# Substitutions in a nanobody against a DUF7455 domain-containing protein

The target was a DUF7455 domain-containing protein from Micromonosporaceae.

Target sequence: MTTLLSPEIDTVGELTDRCDRCGAAAKLEVELASGGDLAFCGHHANRYDADIRRIGRKIRIEEGFGWAGK

Starting nanobody, numbered sequentially along the chain: EVQLVESGGGVVQPGGSLRLSCAASGFTIRDYEMSWVRQAPGKGPEWVSSISEYDGDTLYADSVKGRFTISRDNSKNTLYLQMNSLRPEDTALYYCARDDGSILSEGEDVSSQGTLVTVSS

Modelled complex:
């Protein structure tokens, strides 16, 4: 299997973390290559869309959230 | 020292209006994305609205679009949330938050303590 620079993206049933930017309930979590985690509400997940895709190894999206999907 | 101090909460009837203020000190509000967040009793915090530092574009949660307006007055270094057509489900603690634009910073570094808005007949 070829290791990719792009993150692995999964949909999960619910998230419990708070957004690291504003404290609202998270709709997206990202695991960094360094092993750390970040969490974002829907608004900040969209604001940081490109950065999250660049720095993330694995992304978990709450079911029903339309990440940058429009 | 960096601070955000909000005011303007209170009790209002359904269909009424309130304007919340969030006064900033220690930084220039124009230089940051600013957000309003609310937490209803027994619920998780919900992002409400943001205003962009880049061009002043505004964004709203679907639940408040057309009823709430975020704005700022750079001469007073103050953020506002005009809330119209209020409903009982808008009852919550409202606070404002600054985003420094760095994705790798853990947690927001500045938020206000919150002002209670109660919409009740």
């Amino acid at each position: 299997m070829t290791t990719l620079l792009s993150p692995e993206i999964d949909t999960v049933g619910e998230l419990t973390d708070r957004c690291d930017r504003c404290g609202a309930a998270a709709k997206l979590e990202v695991e960094l290559a360094s092993g750390g985690d970040l969490a974002f509400c829907g608004h900040h997940a969209n604001r940081y869309d490109a950065d999250i895709r660049r720095i993330g190894r694995k992304i978990r999206i709450e079911e029903g959230f339309g990440w940058a999907g429009k | 020292e960096v601070q955000l101090v909000e005011s303007g909460g209170g009790v209002v009837q359904p269909g009424g209006s309130l304007r919340l203020s969030c006064a900033a000190s220690g930084f220039t509000i124009r230089d940051y994305e600013m957000s309003w967040v609310r937490q209803a009793p027994g619920k998780g915090p919900e992002w409400v609205s943001s205003i962009s530092e880049y061009d002043g574009d505004t964004l709203y949660a679907d639940s408040v679009k057309g009823r709430f307006t975020i704005s700022r007055d750079n001469s007073k270094n103050t953020l506002y949330l005009q809330m119209n057509s209020l409903r009982p489900e808008d009852t919550a603690l409202y606070y404002c938050a600054r985003d420094d634009g760095s994705i790798l910073s853990e947690g927001e570094d500045v938020s206000s303590q919150g002002t209670l808005v109660t919409v009740s007949s």

All structures and effects on binding were computed by prediction, and none was measured.

## D100E

D100E left the binder's predicted hold on the target about as it was. Binder D100 had formed a salt bridge with target R21, whereas the longer glutamate only grazed it, and binder D99 stopped packing against target Y48. Keeping a negative charge nearby may have cushioned these losses. The starting sequence remained the working design.

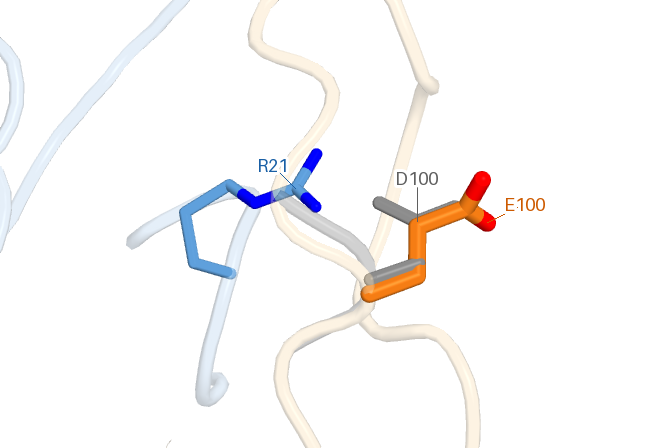
D100E beside target R21, with the old side chain in gray, the new one in orange and the target in blue. The close-ups each come from a single predicted structure, whose polar contacts are dashed; the description keeps to bonds found in a majority of the models.

## S102P

Bearing S102P, the binder was predicted to bind less strongly. The backbone of binder S102 had hydrogen-bonded to target R21, and the mutant could not be placed reliably. Proline restricts the backbone and lacks an amide hydrogen, either of which may have disturbed this loop.

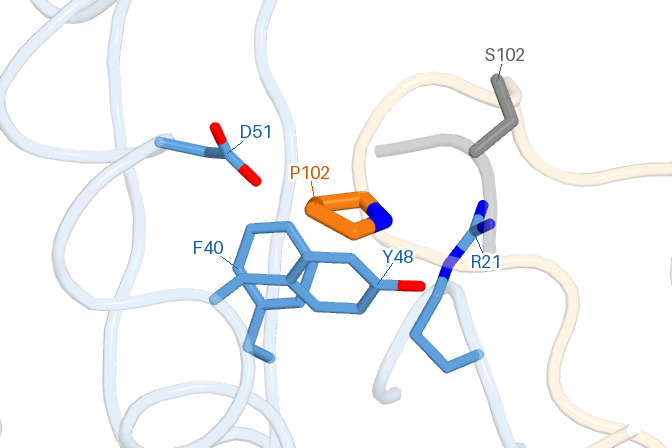
S102P laid onto the earlier design's pose, with target R21, F40, Y48 and D51.

## S52M

Taken alone, S52M was expected to bind more tightly than the working design. Binder S52 had made no lasting contact, but methionine rested against R47 on a target helix. Its flexible, nonpolar side chain probably reached the hydrocarbon stem of the arginine where serine could not.

Elsewhere, binder E33 gained packing with target H44, binder Y95 a hydrogen bond to the backbone of target G23, and the backbone of binder G107 one to target D20. Packing was lost between binder E33, P45 and I103 and target H43, G23 and I52, respectively. S52M was carried forward.

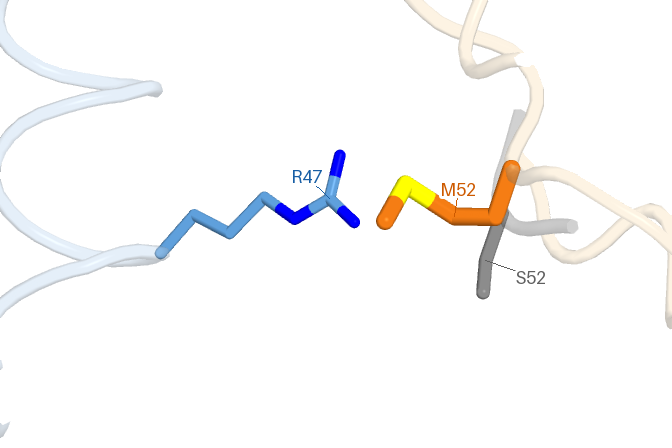
S52M beside target R47.

## D99Y

Against the working design, now carrying M52, the computed outcome of D99Y was strongly negative for binding. Binder D99 had formed salt bridges with target R21 and R47 and a hydrogen bond to target Y48. No dependable pose emerged for the mutant, which put a bulky, neutral ring where a small acid had paired with the arginines.

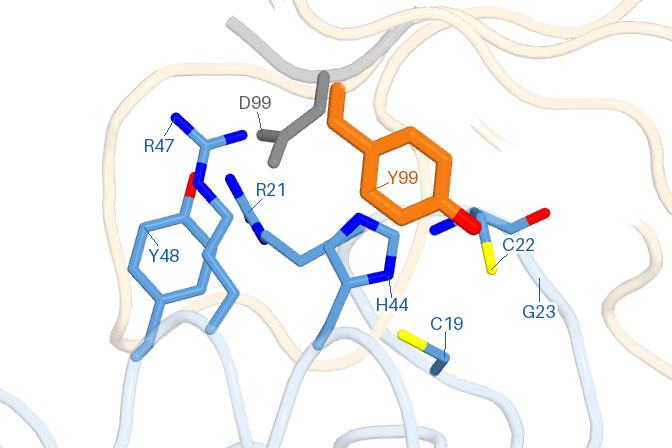
D99Y laid onto the earlier design's pose, among target residues including R21, H44, R47 and Y48.

## D99Q

D99Q was predicted to render the binder far less potent at binding than the working design. This mutant also lacked a reliable placement. Glutamine can form hydrogen bonds but cannot replace the salt bridges to target R21 and R47, suggesting that polarity alone was not enough here.

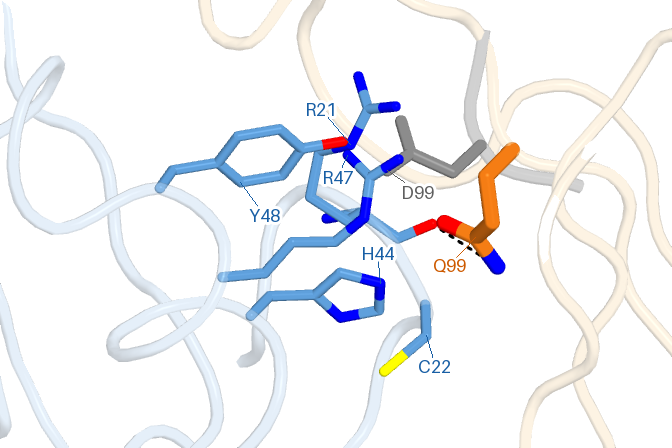
D99Q with target R21, C22, H44, R47 and Y48.

## D100V

D100V loosened the binder's modelled hold relative to the working design. Valine gave up the salt bridge to target R21 and scarcely reached it. Binder G107 lost its backbone hydrogen bond to target D20, although binder I103 regained contact with target I52. Since glutamate had been tolerated earlier, negative charge here may have mattered more than a well-formed bridge.

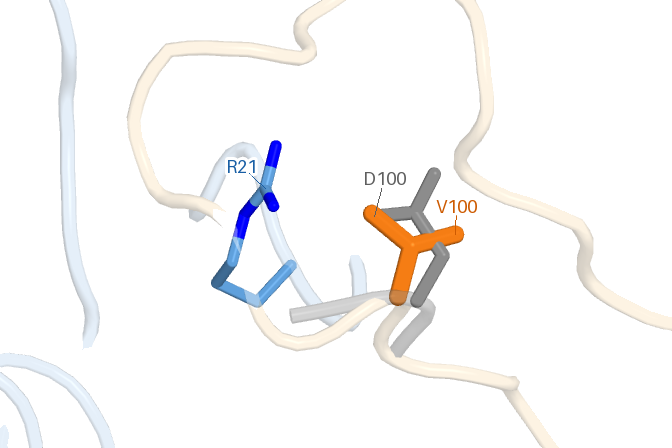
D100V beside target R21.

## G107Y

With G107Y, the binder was expected to bind less strongly than the working design. The backbone hydrogen bond from binder G107 to target D20 disappeared, and tyrosine found no stable contact in return. Glycine may have allowed a backbone shape that the larger residue disfavored.

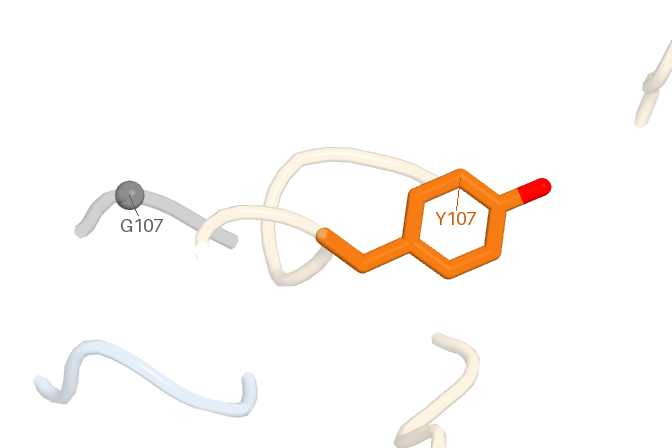
G107Y with the old binder laid onto the new pose and no target residue close enough to be drawn.

## E53D

On its own, E53D was predicted to bind far less tightly than the working design. Binder E53 had formed a salt bridge with target R47, which aspartate only brushed, and binder M52 lost its packing on the same arginine. The charge was unchanged, so the likely cause was reach: aspartate is one methylene shorter. New packing between binder E108 and target G23 did not compensate.

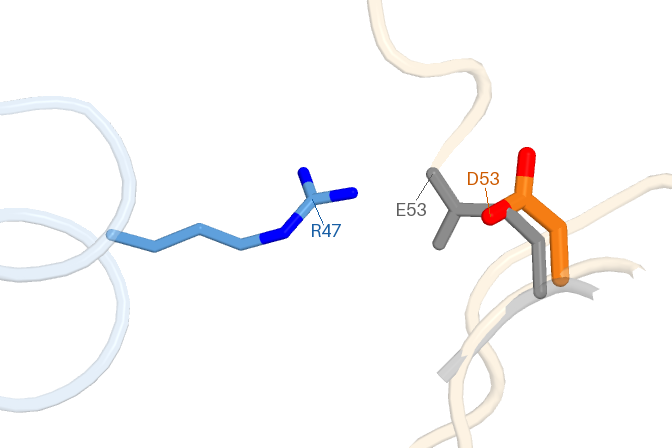
E53D beside target R47.

## D99T

The computed effect of D99T on binding, compared with the working design, was strongly negative. Threonine still lay against target R21 but lost the salt bridges to R21 and R47 and the hydrogen bond to Y48. Binder Y95 lost hydrogen bonds to target R18 and G23, as did the backbone of binder S105 to target R21, while the backbone of binder D100 gained one to target Y48. Similar size was apparently no substitute for charge.

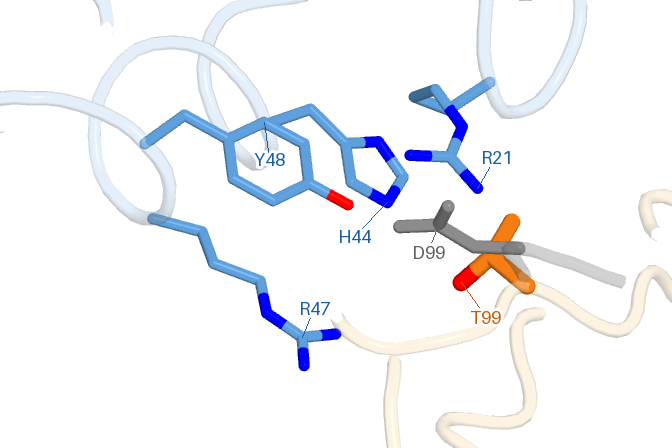
D99T with target R21, H44, R47 and Y48.

## E108Y

E108Y was expected to make the binder much less potent at binding than the working design. Binder E108 had shared a backbone-to-backbone hydrogen bond with target D20, and the mutant had no trustworthy pose. Tyrosine could in principle make the same bond, so that contact did not explain the result.

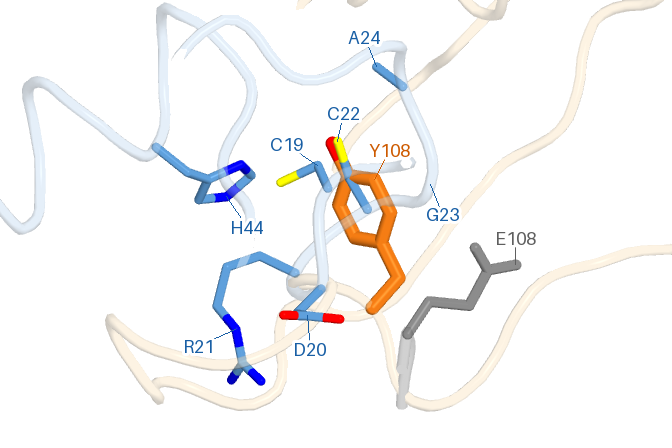
E108Y laid onto the earlier design's pose, with target C19 through A24 and H44.

## E33Q

E33Q left the predicted hold far looser than that of the working design. Binder E33 had hydrogen-bonded to target H43 and H44 and formed a salt bridge with target R47, while the mutant's placement was uncertain. Glutamine has nearly the same shape as glutamate, which pointed to the missing charge as the cause.

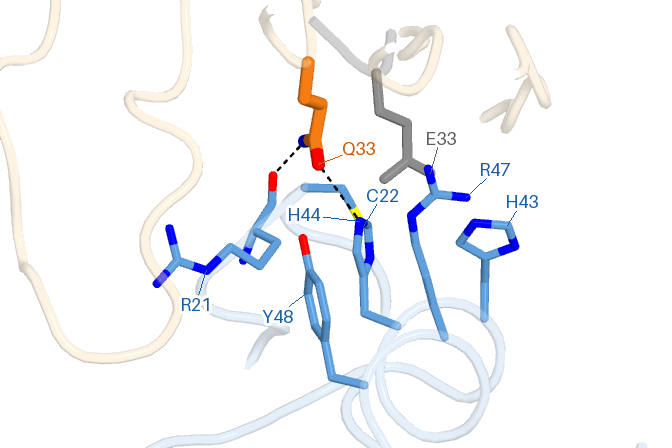
E33Q among target residues including H43, H44 and R47.

## E106K

Bearing E106K, the binder was predicted to bind more strongly than the working design. Binder E106 had only skimmed target D20, G36, D37 and L38. Lysine formed salt bridges with target D17 and D20 and packed against D20. Reversing the charge probably turned repulsion from this acidic patch into attraction. E106K joined S52M in the working design.

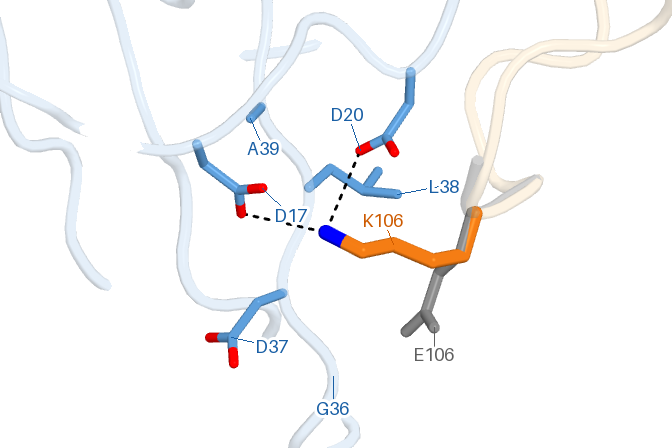
E106K with target D17, D20 and G36 through A39.

## S102D

As a single further change, S102D was expected to bind more tightly than the working design. The backbone hydrogen bond to target R21 persisted, and binder S105 gained a hydrogen bond to the same arginine. Aspartate made no salt bridge of its own, so it may have helped by steadying the loop or adding negative charge near target R21. S102D was kept.

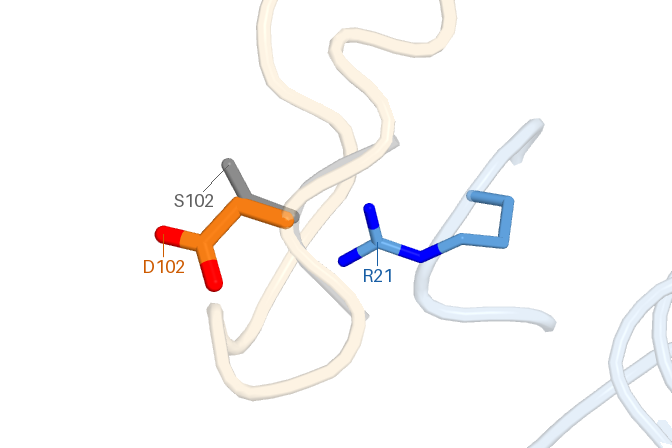
S102D beside target R21.

## L104E

Computed against the working design, now carrying M52, D102 and K106, L104E came out about flat for binding. Binder L104 had made only glancing contact with target L32, L38 and I55, and glutamate packed against I55. The leucine had probably contributed little, and the substitution was not retained.

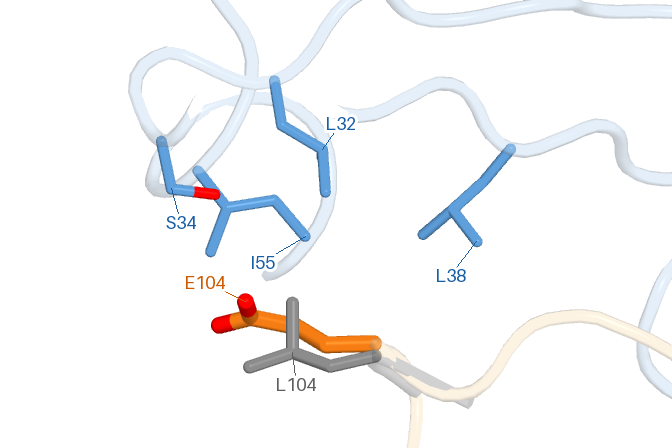
L104E with target L32, S34, L38 and I55.

## E108F

E108F was predicted to render the binder far less potent at binding than the working design. Phenylalanine kept contact with target C22 and added packing on R21, but lost the backbone bond to target D20. Binder G107 gained such a bond, and binder I103 met target I52. However, binder E33 lost its hydrogen bond and packing with target H44, and binder V37 came away from target C22. Together with E108Y, this suggested that an aromatic ring here unsettled the surrounding interface, though the lost charge may also have counted.

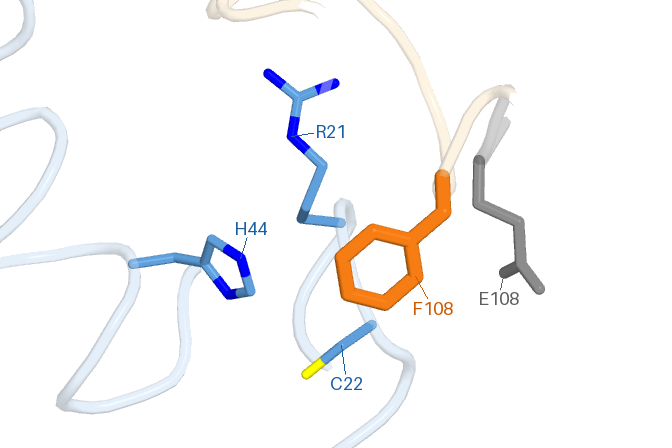
E108F with the old binder laid onto the new pose, showing target R21, C22 and H44.

## E33N

E33N left the modelled hold much looser than that of the working design. Asparagine lost the contacts with target H43, H44 and R47 and merely grazed Y48, and binder S105 lost a hydrogen bond to target R21. Both neutral amides had now fared poorly, consistent with a need for the carboxylate.

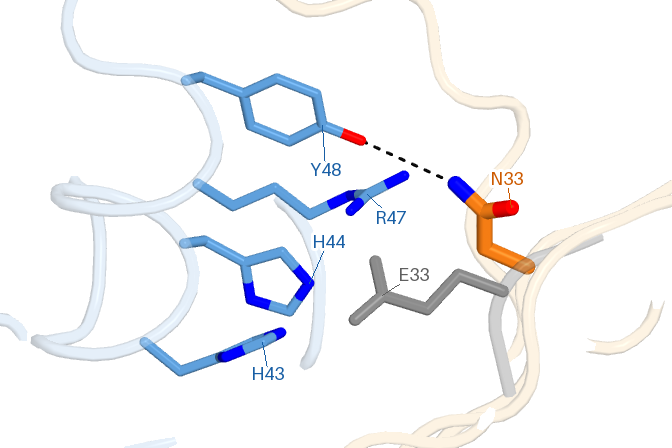
E33N with target H43, H44, R47 and Y48.

## R98K

With R98K, the binder was expected to bind about as strongly as the working design. Both side chains made only marginal contact with target R21, so exchanging one positive residue for another probably changed little. Binder R98 stayed.

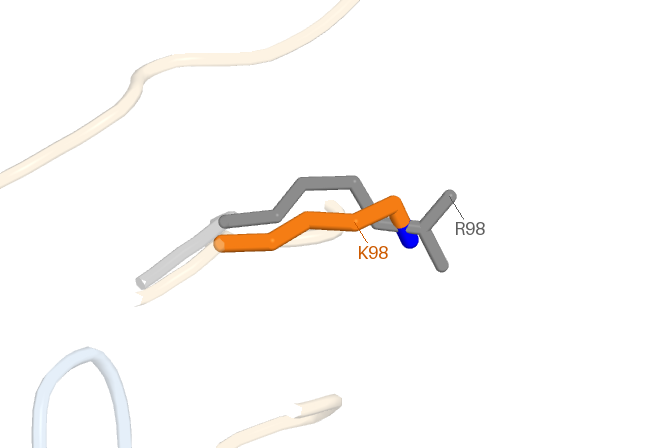
R98K, with no target residue close enough to be drawn.

## D99L

Taken alone, D99L was predicted to bind far less tightly than the working design. Leucine kept only the packing against target R21, and the binder shifted. Binder E33 left target H43 and R47 for a salt bridge with target R21, while binder W47 gained contact with target C22 and G23. As with the other substitutions at binder position 99, removing the acid seemed to be the main problem.

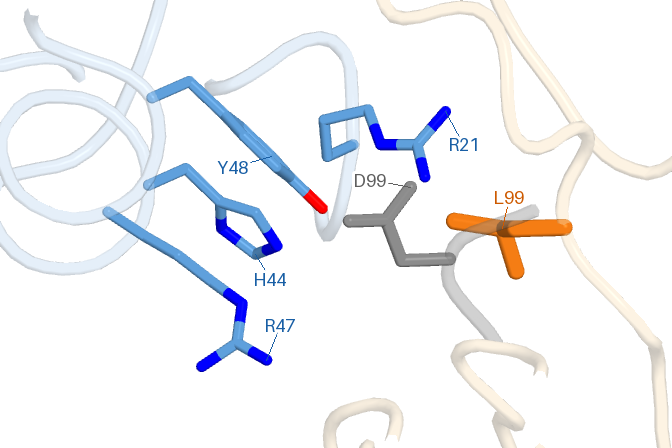
D99L with target R21, H44, R47 and Y48.

## The resulting design

The best design combined S52M, S102D and E106K. It was predicted to bind far better than the starting nanobody, and its interface was modelled with confidence.

Final sequence: EVQLVESGGGVVQPGGSLRLSCAASGFTIRDYEMSWVRQAPGKGPEWVSSIMEYDGDTLYADSVKGRFTISRDNSKNTLYLQMNSLRPEDTALYYCARDDGDILSKGEDVSSQGTLVTVSS

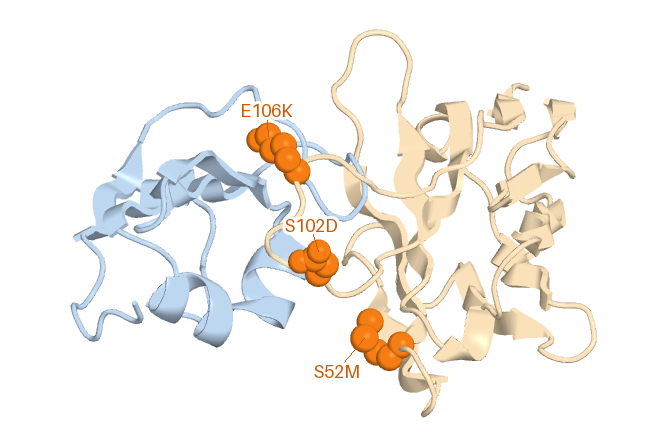
The final complex, with the target in pale blue, the binder in pale orange and the side chains that differ from the start as orange spheres.

## What this target wants from a binder

The predictions favored acidic side chains facing target R21 and R47. Binder D99 bridged both arginines, and binder E33 linked target R47 with H43 and H44. Binder position 53 appeared to need the length of glutamate, whereas position 100 accepted either acid and position 102 did better with aspartate than with serine. The preferred charge was local, however: opposite target D17 and D20, lysine was favored at binder position 106.

Nonpolar packing surrounded these charge pairs. Methionine was favored at binder position 52, against target R47. Binder I103 lay against target F40, Y48, D51 and I55, while binder V37, P45, Y95 and A97 met the target loop spanning R18 to A25, and binder W47 and S50 met target H43. Apart from position 52, these residues were never varied, so their importance rested on the modelled contacts alone.

The predictions argued against neutralizing binder E33, D99 or D100, shortening E53, or placing proline at position 102. They also disfavored aromatic rings at binder positions 107 and 108, where the backbone bonded to target D20. Binder positions 98 and 104 each tolerated the substitution tried, without a predicted gain.